# Minibinder mutations against an HTH arsR-type domain-containing protein

A histidine on a helix of the target, an HTH arsR-type domain-containing protein, lay between a proline and a pair of basic residues at the site covered by a 91-residue minibinder. All structures and binding outcomes described here came from computation, and none was measured.

Target sequence: MTTATQPSKAASDDACCSTASEGGLSEEAAEQVASLLKALADPVRLRLYSAIAARGEEVCVCDIPDVGVAQPTVSHHLRKLRDAGLVDCERRGTWVYYWAVPEALNAARDFMSGNAPGA

Starting binder: GYVYLSATVELDEQYKAIIFLFENEETGETVKVGFVYDINEVDENGIAEIDFWAEIDGKNPYSPSIKATVEEVEKMTAEELFDAFEEYMAQ

In silico complex, binder last:
């Protein structure tokens, strides 16, 4: 009767950490959160993302506010946001429409909130 | 038809863009076609992610990207790039 030890039981209610470790994010979770943070770690991308998300609806690329960079650079930044899953787009005829992906930031938001004192 | 008017190079600390301007002689419609890449993300083989884009009368319809050598893309003529854009738009 000596099998009382289990190496890991951290699977329940565990959106983030195992119960066997209190030391931080798993490698997988760290990669996910880092990817989201890298996509937003640029002032131009932050402004573009916030403008799209603030619309609450689809926005034509032609109506995205001027953020002080040349149009080819805007296209590059929108691709970076799309590659990270923060926005999505669809070509409709000659125009492309963008929208913020709901809940795409949840992993990063939960990480930053989980480090705050006193829940 | 469209007549090629000019080329512009935009370069800063991070990005290089090359922009070709065309104008339709009959309608006055302008088209800009071009590409951009991050000069700090060109790899040791000269390959970067190249973002193509276009504007029709100031409106930007789409920007596909490819991985290619910067040298090969920078050798494209204005007419080659315009033809590629028209082919893309016809899809």
């Amino acid at each position: 009767m000596t099998t009382a030890t289990q190496p890991s039981k951290a699977a329940s209610d565990d959106a983030c950490c195992s119960t066997a470790s209190e030391g931080g994010l798993s490698e997988e979770a760290a990669e996910q959160v880092a990817s989201l943070l890298k996509a937003l770690a640029d002032p131009v991308r932050l402004r573009l993302y916030s403008a799209i998300a603030a619309r609450g609806e689809e926005v034509c690329v032609c109506d995205i506010p001027d953020v002080g960079v040349a149009q080819p650079t805007v296209s590059h930044h929108l691709r970076k946001l799309r590659d990270a899953g923060l926005v999505d787009c669809e070509r409709r005829g000659t125009w492309v429409y963008y929208w913020a992906v709901p809940e795409a930031l949840n992993a990063a938001r939960d990480f930053m909130s989980g480090n705050a004192p006193g829940a | 038809g469209y007549v090629y008017l000019s080329a512009t190079v935009e370069l800063d600390e991070q990005y290089k863009a090359i922009i070709f301007l065309f104008e339709n002689e009959e309608t006055g419609e302008t088209v800009k076609v071009g590409f951009v890449y991050d000069i700090n993300e060109v790899d040791e083989n000269g390959i970067a992610e190249i973002d193509f884009w276009a504007e029709i009368d100031g409106k930007n319809p789409y920007s596909p990207s490819i991985k290619a050598t910067v040298e090969e893309v920078e050798k494209m003529t204005a007419e080659e790039l315009f033809d590629a854009f028209e082919e893309y738009m016809a899809q």

In the starting model, that histidine, target H76, was hydrogen-bonded to binder Y15 and D51. Binder A17, I19, V36 and W53 surrounded target P72. Salt bridges joined binder E49 and D51 to target R79, and binder E41 to target K80. The binder's fifth strand and second helix reached a second patch around target R91, T94 and W95.

Mutant 1. Y15→K with V36→F was worth a look, because it impaired predicted binding. Binder Y15, on strand 2, had lain against target T73, H76 and H77, and V36, on strand 3, against target P72. The mutant could not be placed reliably. Either a positive charge near a basic helix or a crowded proline could have been responsible.

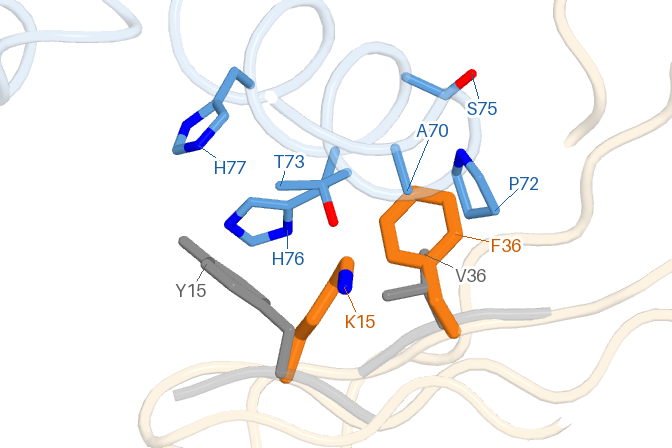
Y15→K and V36→F laid onto the earlier pose near target P72, T73, H76 and H77, with old side chains gray, new ones orange and target residues blue. Each close-up shows one of several predicted models, with close polar atoms joined by dashes; the text goes by what most predictions agree on, which may be fewer bonds.

Mutant 2. The binder bearing E49→S and W53→Y was predicted to engage the target less tightly than the starting design. On strand 4, serine removed a charge that had paired with target R79, and tyrosine offered a smaller ring to target Q71 and P72. No dependable pose emerged, and either loss may have mattered.

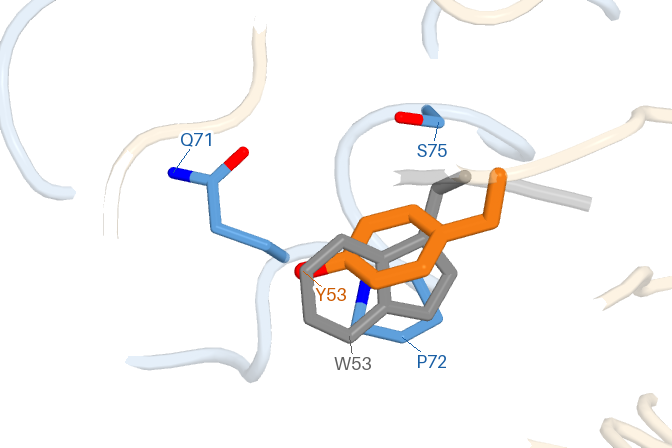
W53→Y beside target Q71, P72 and S75.

Mutant 3. The E10→K, D51→A variant behaved as a compromised binder in the prediction. Binder E10, on strand 1, had only grazed target A70, whereas D51, on strand 4, had bonded to target H76 and R79. Alanine can make neither bond and seemed the likelier cause, although the mutations were not separated and the pose was uncertain.

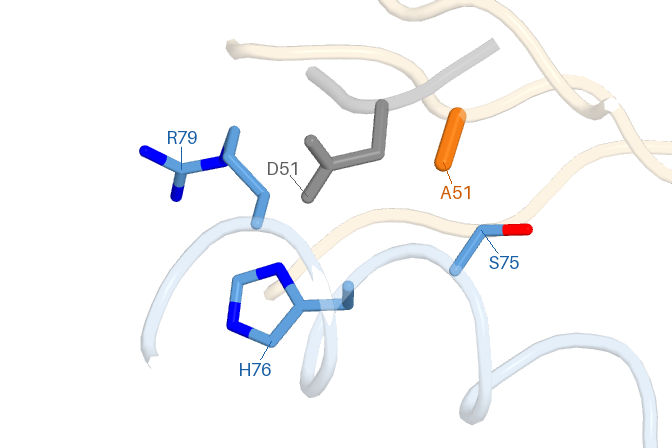
D51→A beside target S75, H76 and R79.

Mutant 4. P61→S merited attention, because it improved predicted binding. On strand 5, serine kept proline's packing against target W95 but not against T94. Neighbouring binder N60 gained contact with target V61 and a hydrogen bond to target Q71, while binder Y15 lost its hydrogen bond to target H76. Removing proline's rigid ring may have let this stretch settle against the target. The mutation was carried forward.

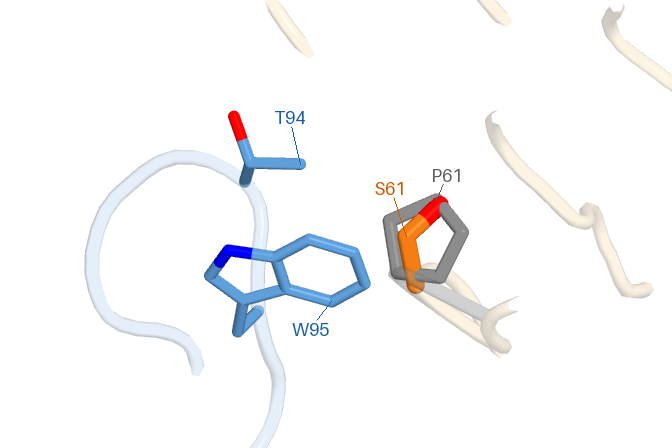
P61→S beside target T94 and W95.

Mutant 5. With D51→Y and F52→L, the binder was expected to engage the target far less tightly than the best design so far. Binder F52 had only brushed target S75, so suspicion fell on the bulky, neutral tyrosine replacing the carboxylate at target H76 and R79. There was no trustworthy pose to confirm this.

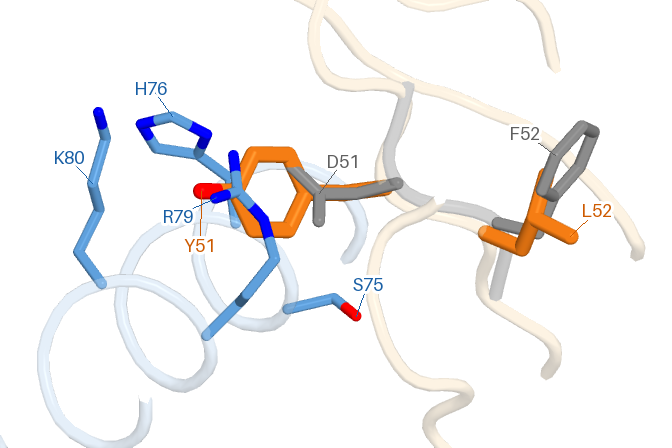
D51→Y and F52→L laid onto the earlier pose near target S75, H76, R79 and K80.

Mutant 6. The L21→D, F52→W variant was modelled as about equivalent to the best design so far, and was not kept. Binder position 21, on strand 2, had no lasting target contact before or after, and tryptophan at 52 gave up only a faint touch on target S75. Neither side chain appeared to contribute much to the interface.

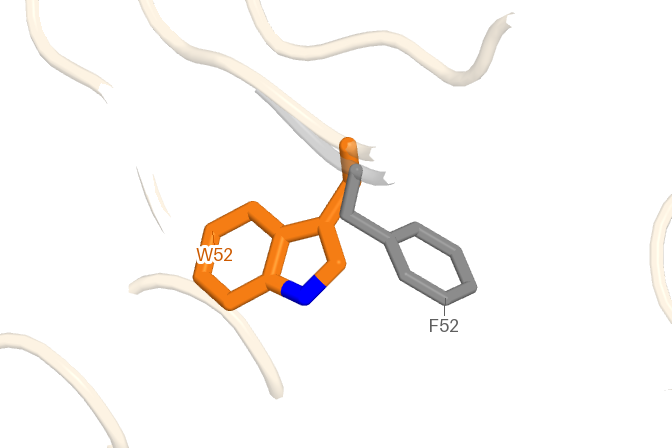
F52→W, with no target residue near enough to be drawn.

Mutant 7. E55→D with Q91→N was of interest, because it left predicted binding about where it was. The shorter aspartate on strand 4 no longer rested on target Q71. At the binder's C-terminus, a backbone hydrogen bond to target R91 gave way to a glancing contact. Both interactions seemed dispensable, and neither mutation was retained.

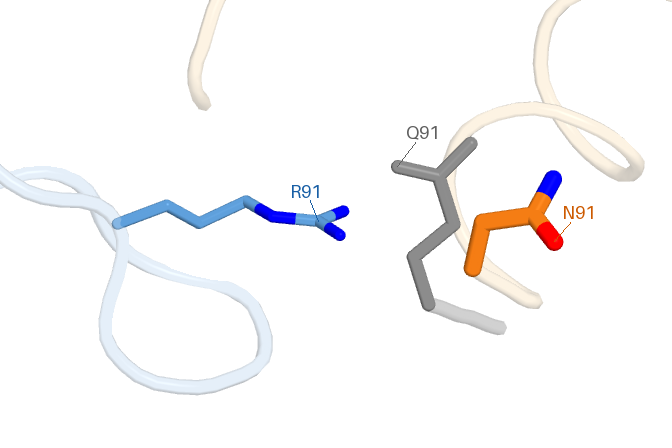
Binder Q91→N beside target R91.

Mutant 8. The binder carrying Y15→F and D51→R was predicted to hold the target far less tightly than the best design so far. Phenylalanine preserved the ring that had lain on target T73, H76 and H77, but arginine reversed the charge facing target R79. Repulsion was a plausible cause, though the mutant had no reliable pose.

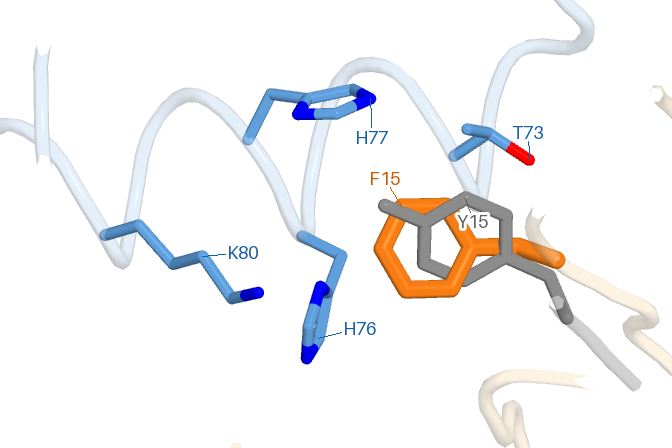
Y15→F beside target T73, H76, H77 and K80.

Mutant 9. Variant D51→N behaved in the model as a severely compromised binder. It could not be positioned with confidence. Asparagine is close to aspartate in size and can still hydrogen-bond, but cannot form a salt bridge with target R79. This lone mutation therefore suggested that the negative charge mattered.

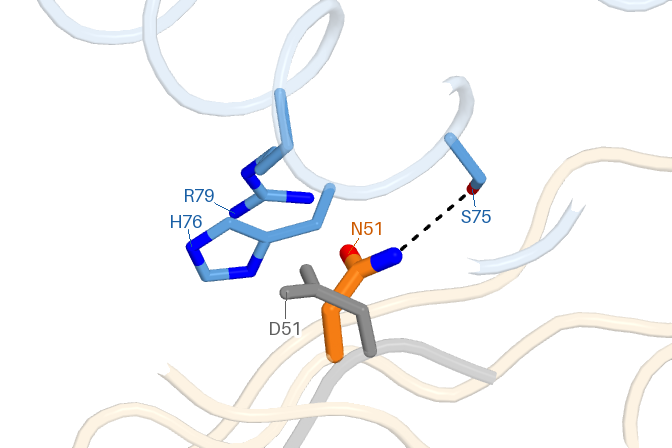
D51→N beside target S75, H76 and R79.

Mutant 10. F52→A with S61→Y deserved a look, because it greatly impaired predicted binding. Tyrosine may have been too large for the place where binder S61 met target W95. Binder F52 had scarcely met target S75, but losing its ring could have loosened the binder's own fold. No credible pose was available to distinguish these explanations.

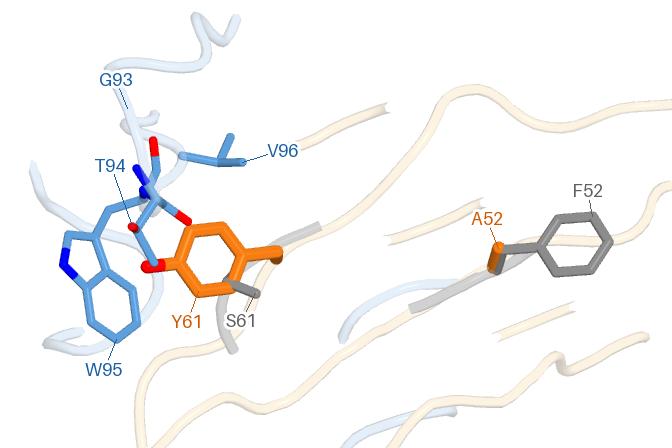
S61→Y and F52→A laid onto the earlier pose near target G93, T94, W95 and V96.

Mutant 11. The binder bearing E41→K and E49→K was computed to engage the target far less tightly than the best design so far. Binder E41, in a loop, had paired with target K80, and E49 with target R79. Lysines probably turned attraction into repulsion, outweighing any relief from removing an acid near target D83. The pose was left unresolved.

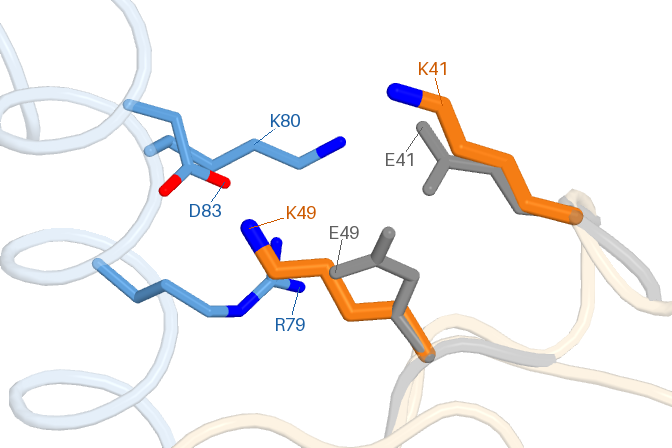
E41→K and E49→K laid onto the earlier pose near target R79, K80 and D83.

Mutant 12. Variant D38→L came out as a weaker predicted binder. Binder D38, on strand 3, had made only marginal contact with target H76, and the mutant had no settled pose, so the contacts did not explain the result.

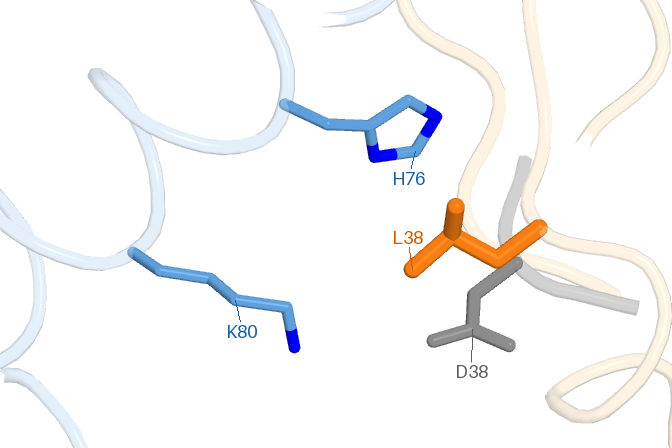
D38→L beside target H76 and K80.

Mutant 13. E49→R with E55→D was worth noting, because it impaired modelled binding. Shortening binder E55, next to target Q71, had been tolerated in mutant 7. That pointed to the arginine, which replaced a salt-bridge partner of target R79 with a like charge, although the new contacts could not be established.

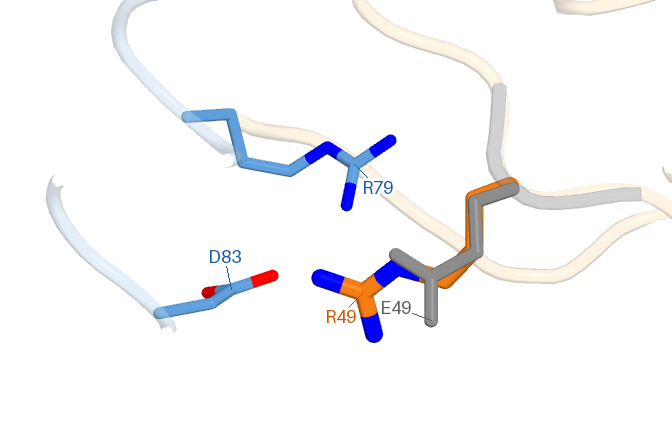
E49→R beside target R79 and D83.

Mutant 14. With A17→I and Y88→W, the binder was predicted to engage the target more tightly than the best design so far. Isoleucine on strand 2 still met target P72, and tryptophan on helix 2 kept the packing and backbone hydrogen bond to target R91. Larger side chains may have covered these partners more fully, though neither could be credited alone. The gain came despite the loss of binder E49's salt bridge to target R79, K59's contact with target C62 and S63's hydrogen bond to target S75. Both mutations were carried forward.

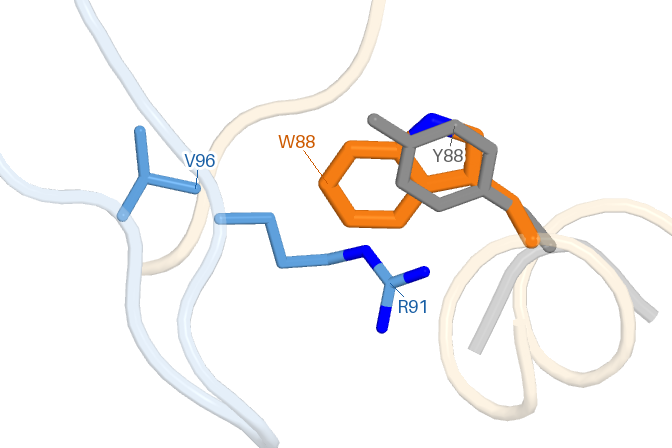
Y88→W beside target R91 and V96.

Mutant 15. The E49→K, N60→R variant behaved as a much poorer binder in the prediction. Lysine formed a salt bridge with target D83 but sat against the like charge of target R79. Arginine on strand 5 kept the hydrogen bond to target Q71 and added one to the backbone of target I64. Meanwhile, binder D51 lost its hydrogen bond to target H76, and W53 left target Q71. The new bonds apparently did not make up for the repulsion and these losses.

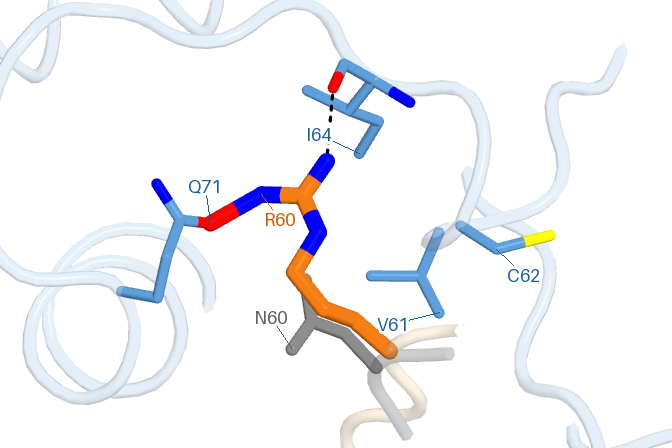
N60→R beside target V61, C62, I64 and Q71.

Mutant 16. D51→E was worth a look, because it sharply impaired predicted binding. Glutamate kept the charge and added just one methylene group, yet no convincing pose remained. Charge alone thus seemed insufficient, and the fit to target H76 and R79 probably also depended on aspartate's short reach.

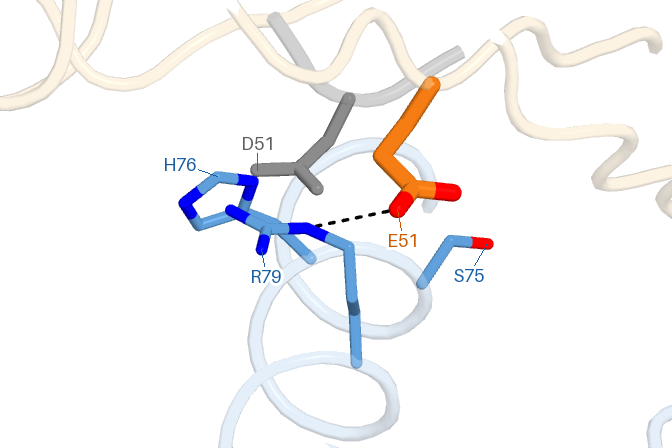
D51→E beside target S75, H76 and R79.

Mutant 17. The binder carrying N60→F and A90→P was expected to hold the target less tightly than the best design so far. Phenylalanine lay on target Q71 and P72 without asparagine's hydrogen bond, and proline in helix 2 lost a slight contact with target R91. Binder Y15 and Y62 gained hydrogen bonds to target H77 and the Q71 backbone, respectively, but binder I19 and V36 came off target P72, and W53 off target Q71. The new ring may have displaced that cluster, or proline may have disturbed the helix.

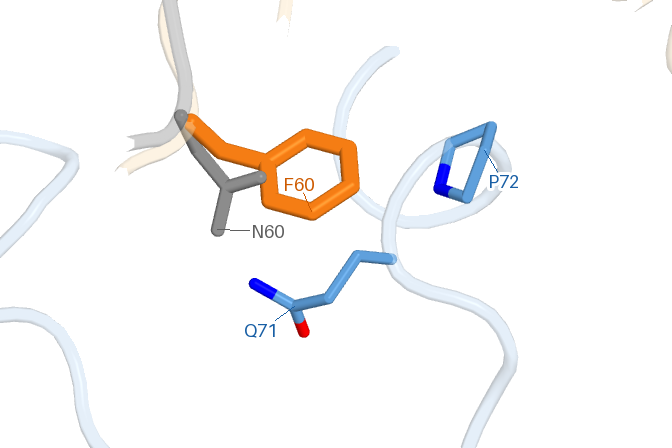
N60→F beside target Q71 and P72.

Mutant 18. Variant D51→H was modelled as a compromised binder. Histidine still lay against target H76 and R79, and it hydrogen-bonded to target S75, but aspartate's hydrogen bond and salt bridge were gone. Binder F52 and S61 also lost hydrogen bonds to target S75 and T94, respectively. Binder E49 regained its salt bridge to target R79, which may have helped make this setback smaller than those with asparagine or glutamate.

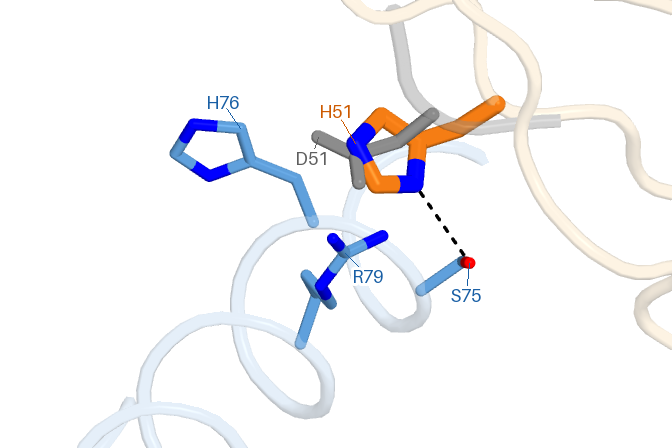
D51→H beside target S75, H76 and R79.

Mutant 19. F35→Y with Y62→Q merited attention, because it greatly improved predicted binding. On strand 5, binder Y62 had contacted target V61, V74, S75 and L78 and hydrogen-bonded to target Q71. Glutamine instead lay against V96 and Y98 on a target strand and hydrogen-bonded to Y98, while binder K59 regained target C62. Binder position 35, on strand 3, went from no stable contact to skimming target P72. The shift at 62 looked the likelier cause, but was not tested alone. Both mutations were kept.

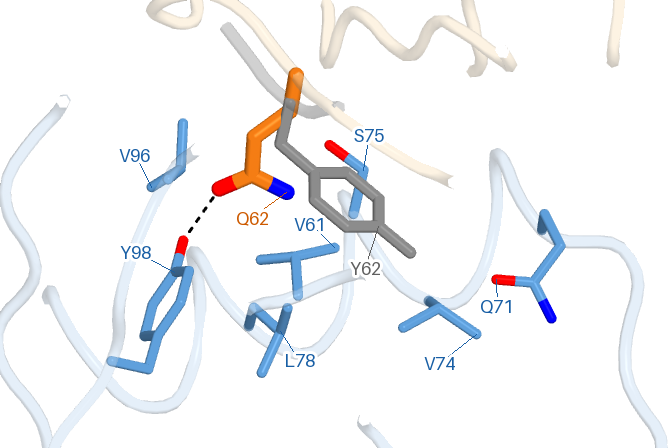
Y62→Q among target V61, Q71, V74, S75, L78, V96 and Y98.

Mutant 19 was the best design overall. It combined A17→I, F35→Y, P61→S, Y62→Q and Y88→W, had a confidently modelled interface and was predicted to bind far better than the starting design.

Final binder: GYVYLSATVELDEQYKIIIFLFENEETGETVKVGYVYDINEVDENGIAEIDFWAEIDGKNSQSPSIKATVEEVEKMTAEELFDAFEEWMAQ

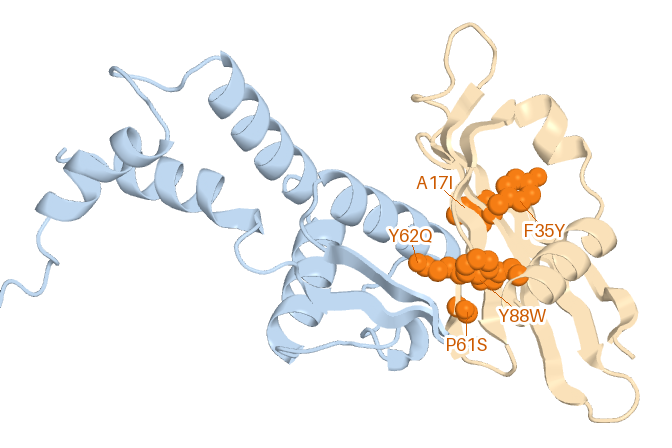
The final complex, with the target pale blue, the binder pale orange and side chains that differ from the start as orange spheres.

Against the target helix, the predictions favored acids facing the basic residues. The clearest preference was for aspartate at binder position 51, bonded to target H76 and R79, where even asparagine and glutamate fared far worse. Binder E41 and E49 added salt bridges to target K80 and R79, and binder Y15 set a hydrogen-bonding aromatic against target H76. Target P72 was best served by a nonpolar surround of binder I17, I19, V36 and W53.

Beside that helix, the predictions favored polar side chains of modest size on binder strand 5: N60 for target Q71, S61 for target T94 and W95, and Q62 for target V96 and Y98. A large aromatic at binder position 88 suited target R91. The changes they disfavored, some seen only in paired mutations, were positive charges at binder positions 41, 49 and 51, bulky side chains at 60 and 61, and leucine in place of D38.